Side-chain changes in a minibinder against a Terriglobia acyl-CoA thioesterase

The target, acyl-CoA thioesterase from Terriglobia (possibly one domain of it): MSTRAPFAWRSRIRFVDTDASCRIHYSALFRHLETAEDEFMRSLGFAYSERAPAHLSYPRVHVEADYLAALRYDDPIYITVGVSKLGTSSYTLEFNVYLEETSEVAASGIVTVVCMSTKTQKACPLPEDLREALSGQRT

The starting binder, 68 residues long: GDFRMRFKLRIYDENGDLIYESEPYYVYDPDDDISELIERLLSRYDNRVYPGMKVELELLDADELEDR

Folding the sequences together gives this model.
């Protein structure tokens, strides 16, 4: 498998992300992942407003994350994003959260997104331009 | 028709054992912020994240959205 420079988004664990022991809350990890997702899609030219015209919506139907090493207040991180699955009406993004200073993987995750017609409220094929952009990001 | 999705949140420990499963929770906006949903469902568990755990949010009744 060839190695490509994956999309990466830099962030930092903030005080609001953490409990009294300065460890990250579960929900704060997902906030960072959702931001990385949004920035990844924006980098492809598919910010939400570009991929969701009035008749399409993109619900997230599955999200999971594995917490692999401690994340604490003020840790600088970077999050890589790639496309691990690409279906007719759906795609799955994979995330790896790295501690910047050590390159240790502190968390990993996936999200599965379905393209939905707002008219029928059912899955419908991904727009072809979006599919093409995502296919270029397959891992 | 009125849109809604129904979700459950699950937490697994370092051995892969299910240690928490929420009641179903309804989301009416298909583009709703997932991290805010997770926060509402996890509030009493937030201070117990540690290496080895897995968190999963799963759509129930996904027949209309199959192809994932």

The site centered on an exposed target strand, V61 to Y67, which paired with binder residues 52 to 59. On one side, the binder's first helix met target F30, R31 and E34, near Y26. Binder loops and a second helix reached target S57, P59, M116 and K122.

All structures here were predicted, and every verdict on binding was computed from them, not measured. Each trial changed the best design so far, called the template, and was ranked against it. Changes always refer to binder residues.

Trial 1. F3→L + P30→E ranked worse. Of these two loop residues, F3 had rested against target M116 and Q121, but leucine reached only M116. P30 had fitted against target S57, P59 and M116, whereas glutamate found no lasting partner. A flexible, charged side chain probably suited this largely nonpolar patch poorly, though either change could have contributed. The starting design remained the template.

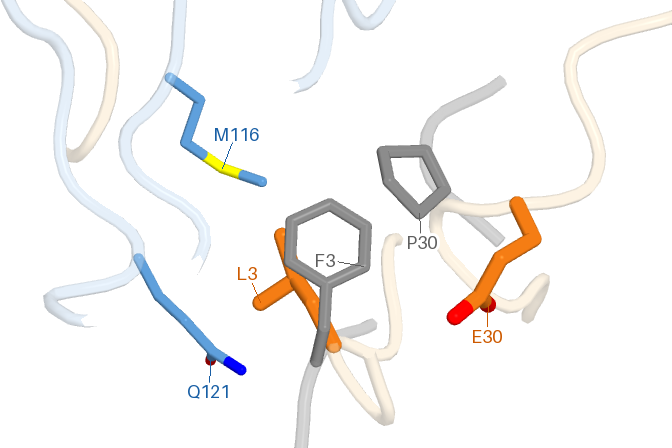
F3→L and P30→E near target M116 and Q121, with the old binder overlaid on the new pose, old side chains in gray, new ones in orange and target residues in blue. Throughout, dashed lines are the polar contacts of just the one model drawn; the description keeps to bonds found in a majority of the models.

Trial 2. D33→S + L59→M ranked better and became the template. D33, just before the first helix, had held a negative charge near target E34, and serine replaced that likely repulsion with a hydrogen bond. On the pairing strand, methionine kept leucine's backbone hydrogen bond and side-chain contact with target V61. Serine offered the clearer explanation, but was not tested alone. The gain came even though binder E64 lost its salt bridge to target K122 and its backbone bond to A123.

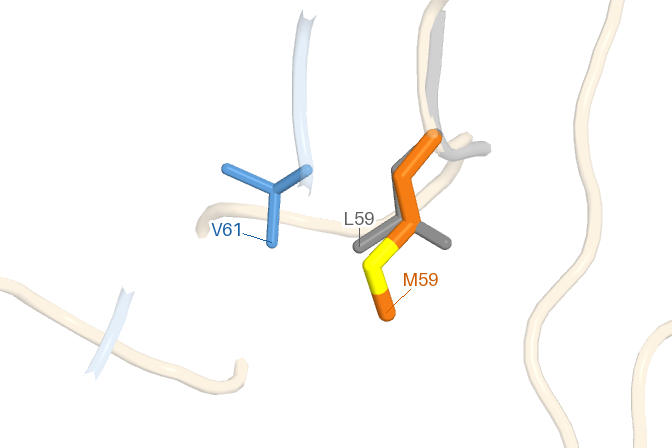
L59→M beside target V61.

Trial 3. With P30→V + K54→Q + L57→A, the design ranked worse. Valine touched target P59 but gave up S57 and M116, and neighboring binder D31 lost its hydrogen bonds to target S57 and Y58. On the strand, glutamine traded lysine's salt bridge to target E64 for hydrogen bonds to E64 and D66, while alanine kept the backbone bond to target V63. The loosened loop and the lost charge pair were both plausible costs.

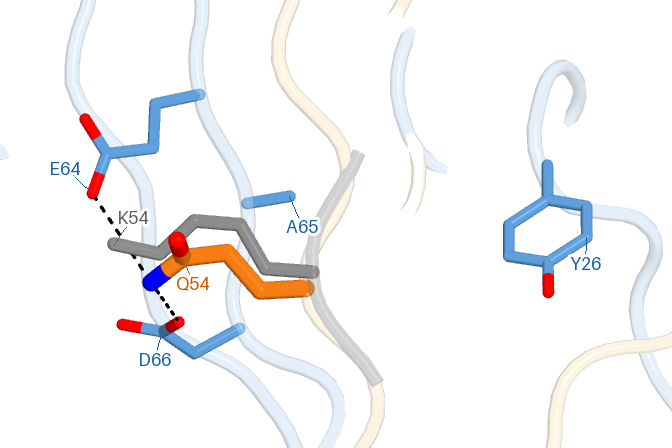
K54→Q with target Y26, E64, A65 and D66.

Trial 4. D46→E ranked about the same, so the template stood. The loop aspartate had touched target H25 and hydrogen-bonded to the Y26 backbone and to S27. Glutamate, one carbon longer, maintained none of this. Those contacts apparently added little to the predicted binding.

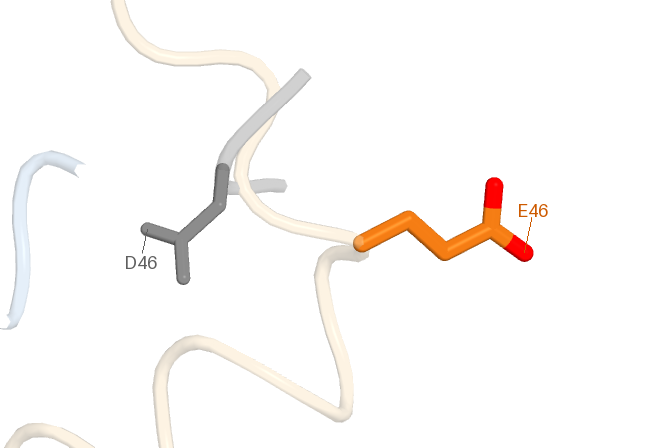
D46→E, with the old binder overlaid on the new pose and no target residue close enough to draw.

Trial 5. I34→A ranked better and was carried forward. At the start of the first helix, isoleucine had lain against target R60 and V63, with its backbone hydrogen-bonded to target E34. Alanine kept that bond and the R60 contact but no longer reached V63. Since no new contact explained the gain, the inference was that a small, helix-favoring residue sat more comfortably here.

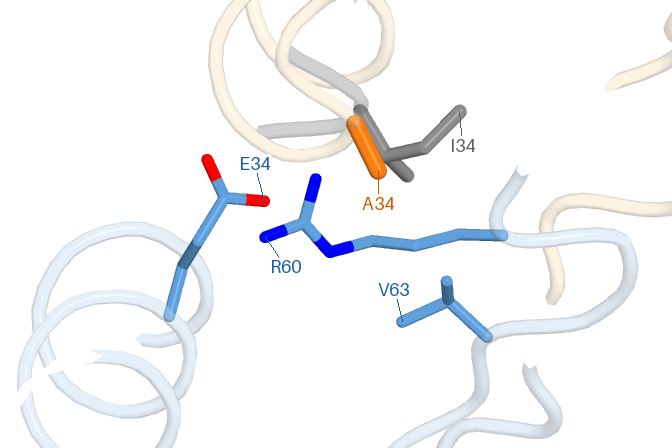
I34→A among target E34, R60 and V63.

Trial 6. A34→F + I38→R ranked far worse. Phenylalanine pressed against target E34, R60 and V63, but the backbone bond to E34 disappeared. One helical turn along, isoleucine had covered target F30 and V63. Arginine left V63, lay along target S27, F30 and R31, and formed a salt bridge with E34. Binder D31 also lost its hold on target S57 and Y58. The added bulk may have displaced the helix, at a cost the salt bridge could not repay.

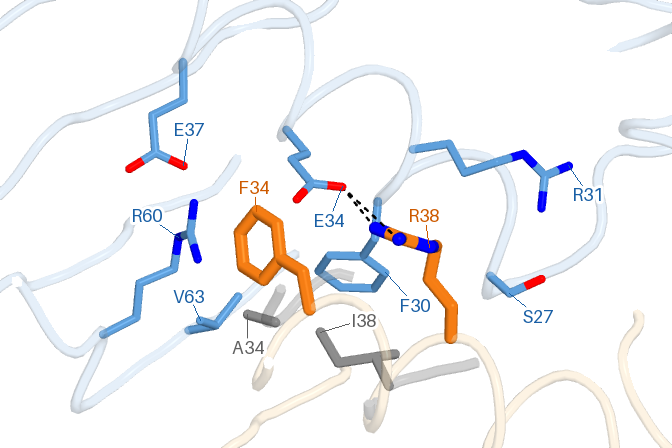
A34→F and I38→R with target S27, F30, R31, E34, E37, R60 and V63.

Trial 7. The pair L57→E + E64→L ranked far worse. Position 57 kept its backbone bond to target V63, but now put a charge beside that nonpolar residue. In the second helix, leucine contacted target M116 and K122, where glutamate had only grazed K122, while binder L65 slipped off target V114. Partial burial of the new charge was a plausible penalty, though the trial did not separate the changes.

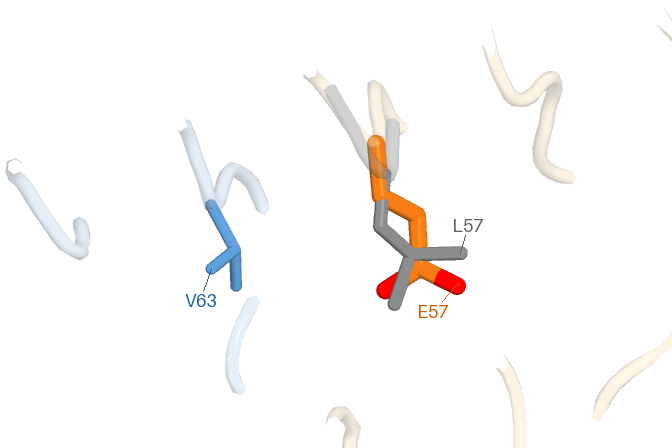
L57→E beside target V63.

Trial 8. D31→Y + V55→I ranked worse. The loop aspartate had hydrogen-bonded to target S57 and the Y58 backbone, whereas tyrosine merely leaned on target Y48. On the strand, isoleucine preserved valine's contacts with target Y26 and F30 and its backbone bond to A65. The lost polar anchor was the likelier cause, although the larger isoleucine could also have crowded its aromatic neighbors.

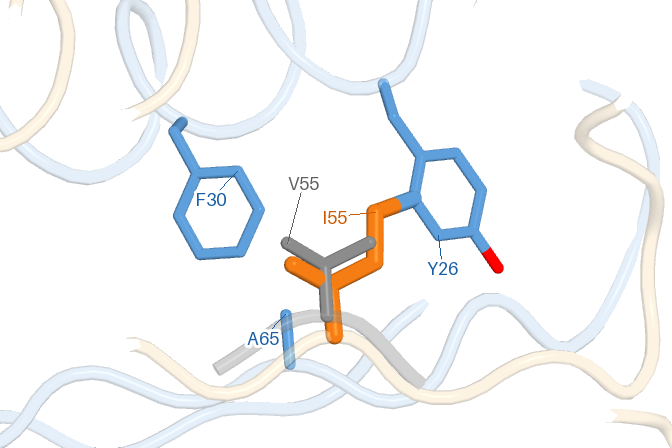
V55→I with target Y26, F30 and A65.

Trial 9. M53→W left the ranking essentially unchanged and was not kept. This strand position retained its backbone pairing with target Y67 and added a backbone hydrogen bond to target Y26. The large ring found no packing partner on the target, suggesting that the main chain did the work here.

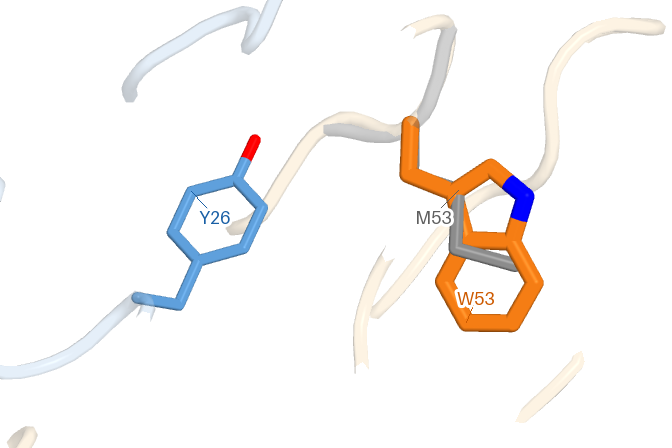
M53→W near target Y26.

Trial 10. D2→R ranked level with the template, which stayed in place. Neither aspartate nor arginine made a persistent target contact from this loop at the binder's N-terminus, so the reversed charge presumably had little to act on.

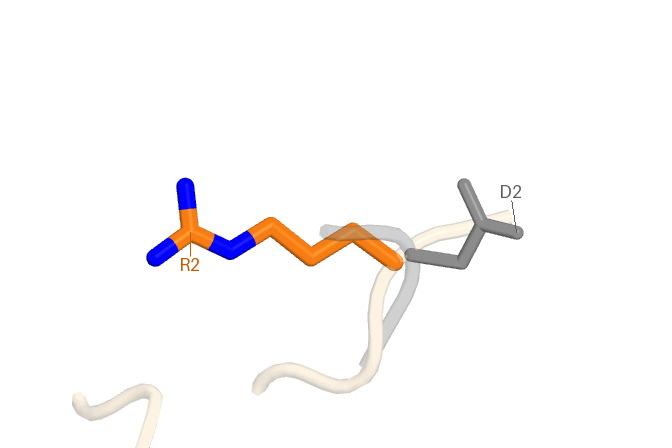
D2→R, with no target residue close enough to draw.

Trial 11. Combining M59→P + L65→R + E66→R gave a design that ranked far worse. Proline still touched target V61, but the backbone hydrogen bond was gone, as expected for a residue with no amide hydrogen. In the second helix, L65 had nestled against target V114 and K122, while arginine only skimmed V114, M116 and Q121. Position 66 lost a faint contact with target A123. Broken strand pairing and lost nonpolar packing could each have hurt, as could added positive charge near target K122.

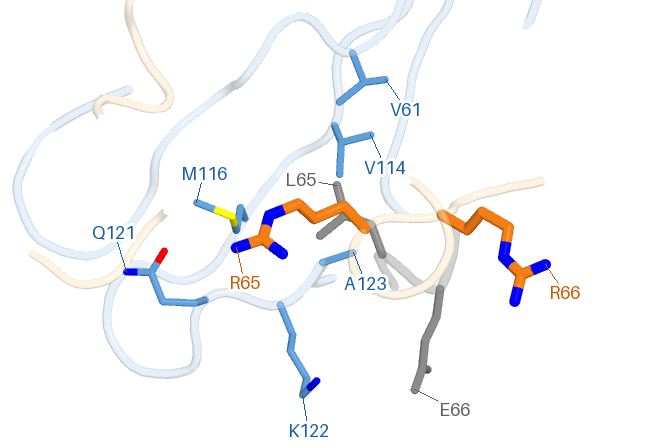
L65→R and E66→R with target V61, V114, M116, Q121, K122 and A123.

Trial 12. D32→E + P51→I + E56→V ranked better, making it the new template. E56 had touched target H62 while holding its charge close to target E64. Valine, which favors strands, removed that likely repulsion and lay against E64 instead. In the loops, position 51 shifted from target Y67 and A69 to L68 and A69, and position 32 still only brushed target R60. Binder E39 also gained a salt bridge to target R31. Charge relief was an appealing explanation, but the credit belonged to the set.

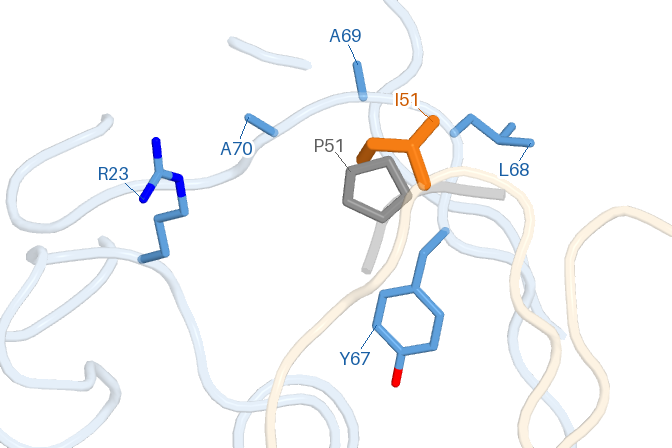
P51→I with target R23, Y67, L68, A69 and A70.

Trial 13. F7→Y + M53→D + A62→V ranked about equal and was set aside. On the first strand, tyrosine's hydroxyl allowed a hydrogen bond to the backbone of target R60, which phenylalanine had hardly reached. In the second helix, valine firmed up alanine's faint contact with target V61. Aspartate lost methionine's packing against target Y67 but kept the backbone pairing and, like tryptophan earlier, added a backbone bond to target Y26. These gains and losses may have been small or may have canceled.

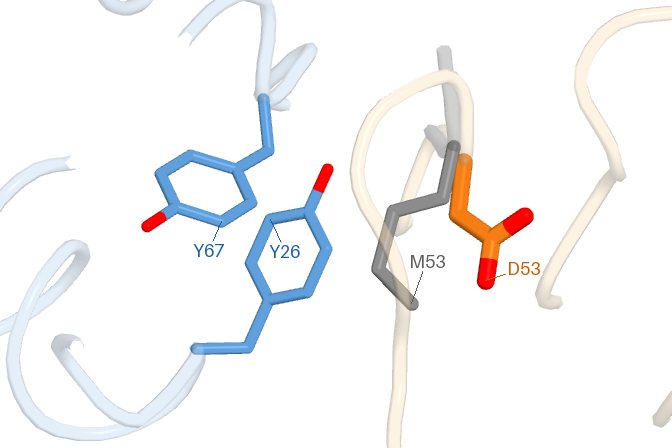
M53→D with target Y26 and Y67.

Trial 14. Y50→K + D67→R ranked neither better nor worse, and the template was retained. Lysine, like tyrosine, only grazed target Y67. Arginine came just within reach of target K122, where aspartate had lacked a regular partner. Both loop positions seemed too peripheral for these changes to matter.

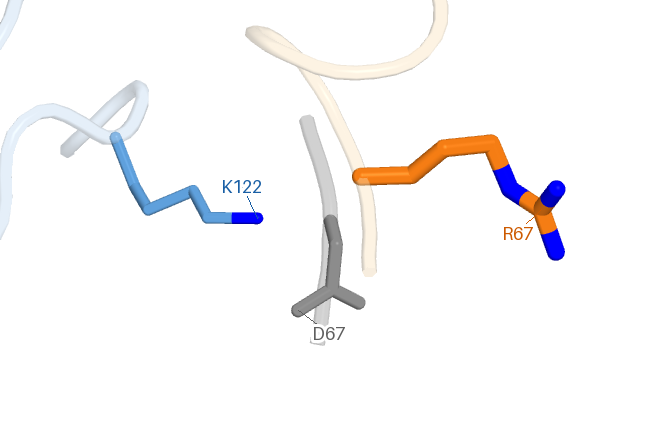
D67→R near target K122.

Trial 15. A34→K + R48→L ranked worse. Lysine kept the backbone bond to target E34 and reached target V63, as isoleucine once had, but brought a long, positive side chain against target R60. In the loop, leucine lost arginine's slight contact with target Y26. The result fitted a preference for a small residue at 34, although the second change prevented a firm assignment.

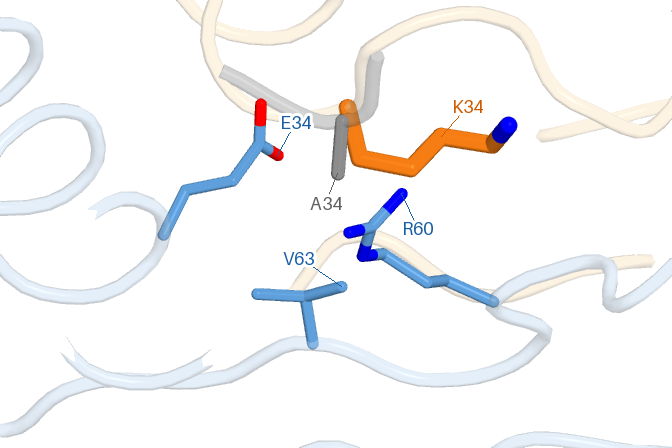
A34→K among target E34, R60 and V63.

Trial 16. D2→R, applied to the newer template, ranked about the same and was not adopted. Arginine now brushed target Q121, which aspartate had not, but so light a touch apparently counted for little.

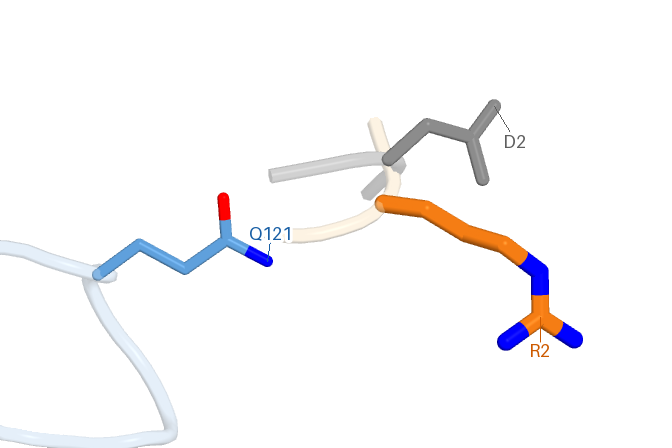
D2→R near target Q121.

The best design overall came from trial 12 and carried D32→E + D33→S + I34→A + P51→I + E56→V + L59→M. It ranked far better than the start, and its interface was predicted with confidence.

Its sequence: GDFRMRFKLRIYDENGDLIYESEPYYVYDPDESASELIERLLSRYDNRVYIGMKVVLEMLDADELEDR

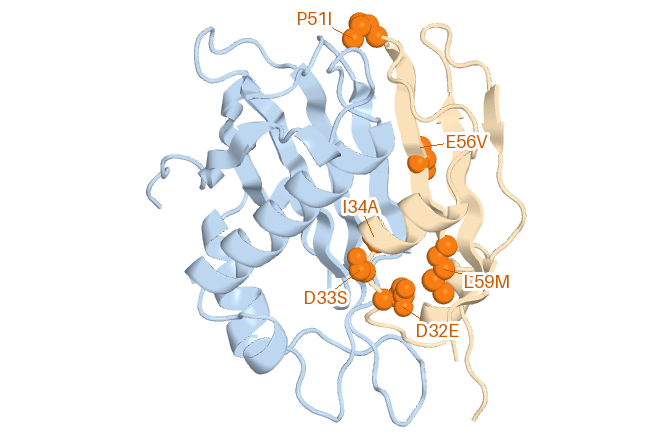
The whole final complex, with the target in pale blue, the binder in pale orange and side chains that differ from the start as orange spheres.

The predictions favored a binder whose residues 52, 53, 55, 57 and 59 paired through their backbones with target Y67, A65, V63 and V61. Along that strand, the preferred designs had valine at 55 against target Y26 and F30, leucine at 57 against V63, methionine at 59 against V61, and lysine at 54 facing the acidic E64 and D66. Near the start of the first helix, they had proline at 30 against target S57 and M116, aspartate at 31 bonding to S57 and Y58, and a small residue at 34 beside R60. Nonpolar side chains at binder 3, 38 and 51 covered target M116, F30 and L68, respectively. Neutral residues at binder 33 and 56, facing target E34 and E64, accompanied better rankings.

The predictions argued for avoiding like charges across the interface, bulk at binder 34, proline in the pairing strand, and charged replacements for the nonpolar residues at 30, 38, 57 and 65. Only the preference for alanine over isoleucine at 34 was isolated, and the rest was inferred from grouped changes. Binder positions 2, 46, 50, 53 and 67 tolerated the substitutions tried, with no predicted gain in binding.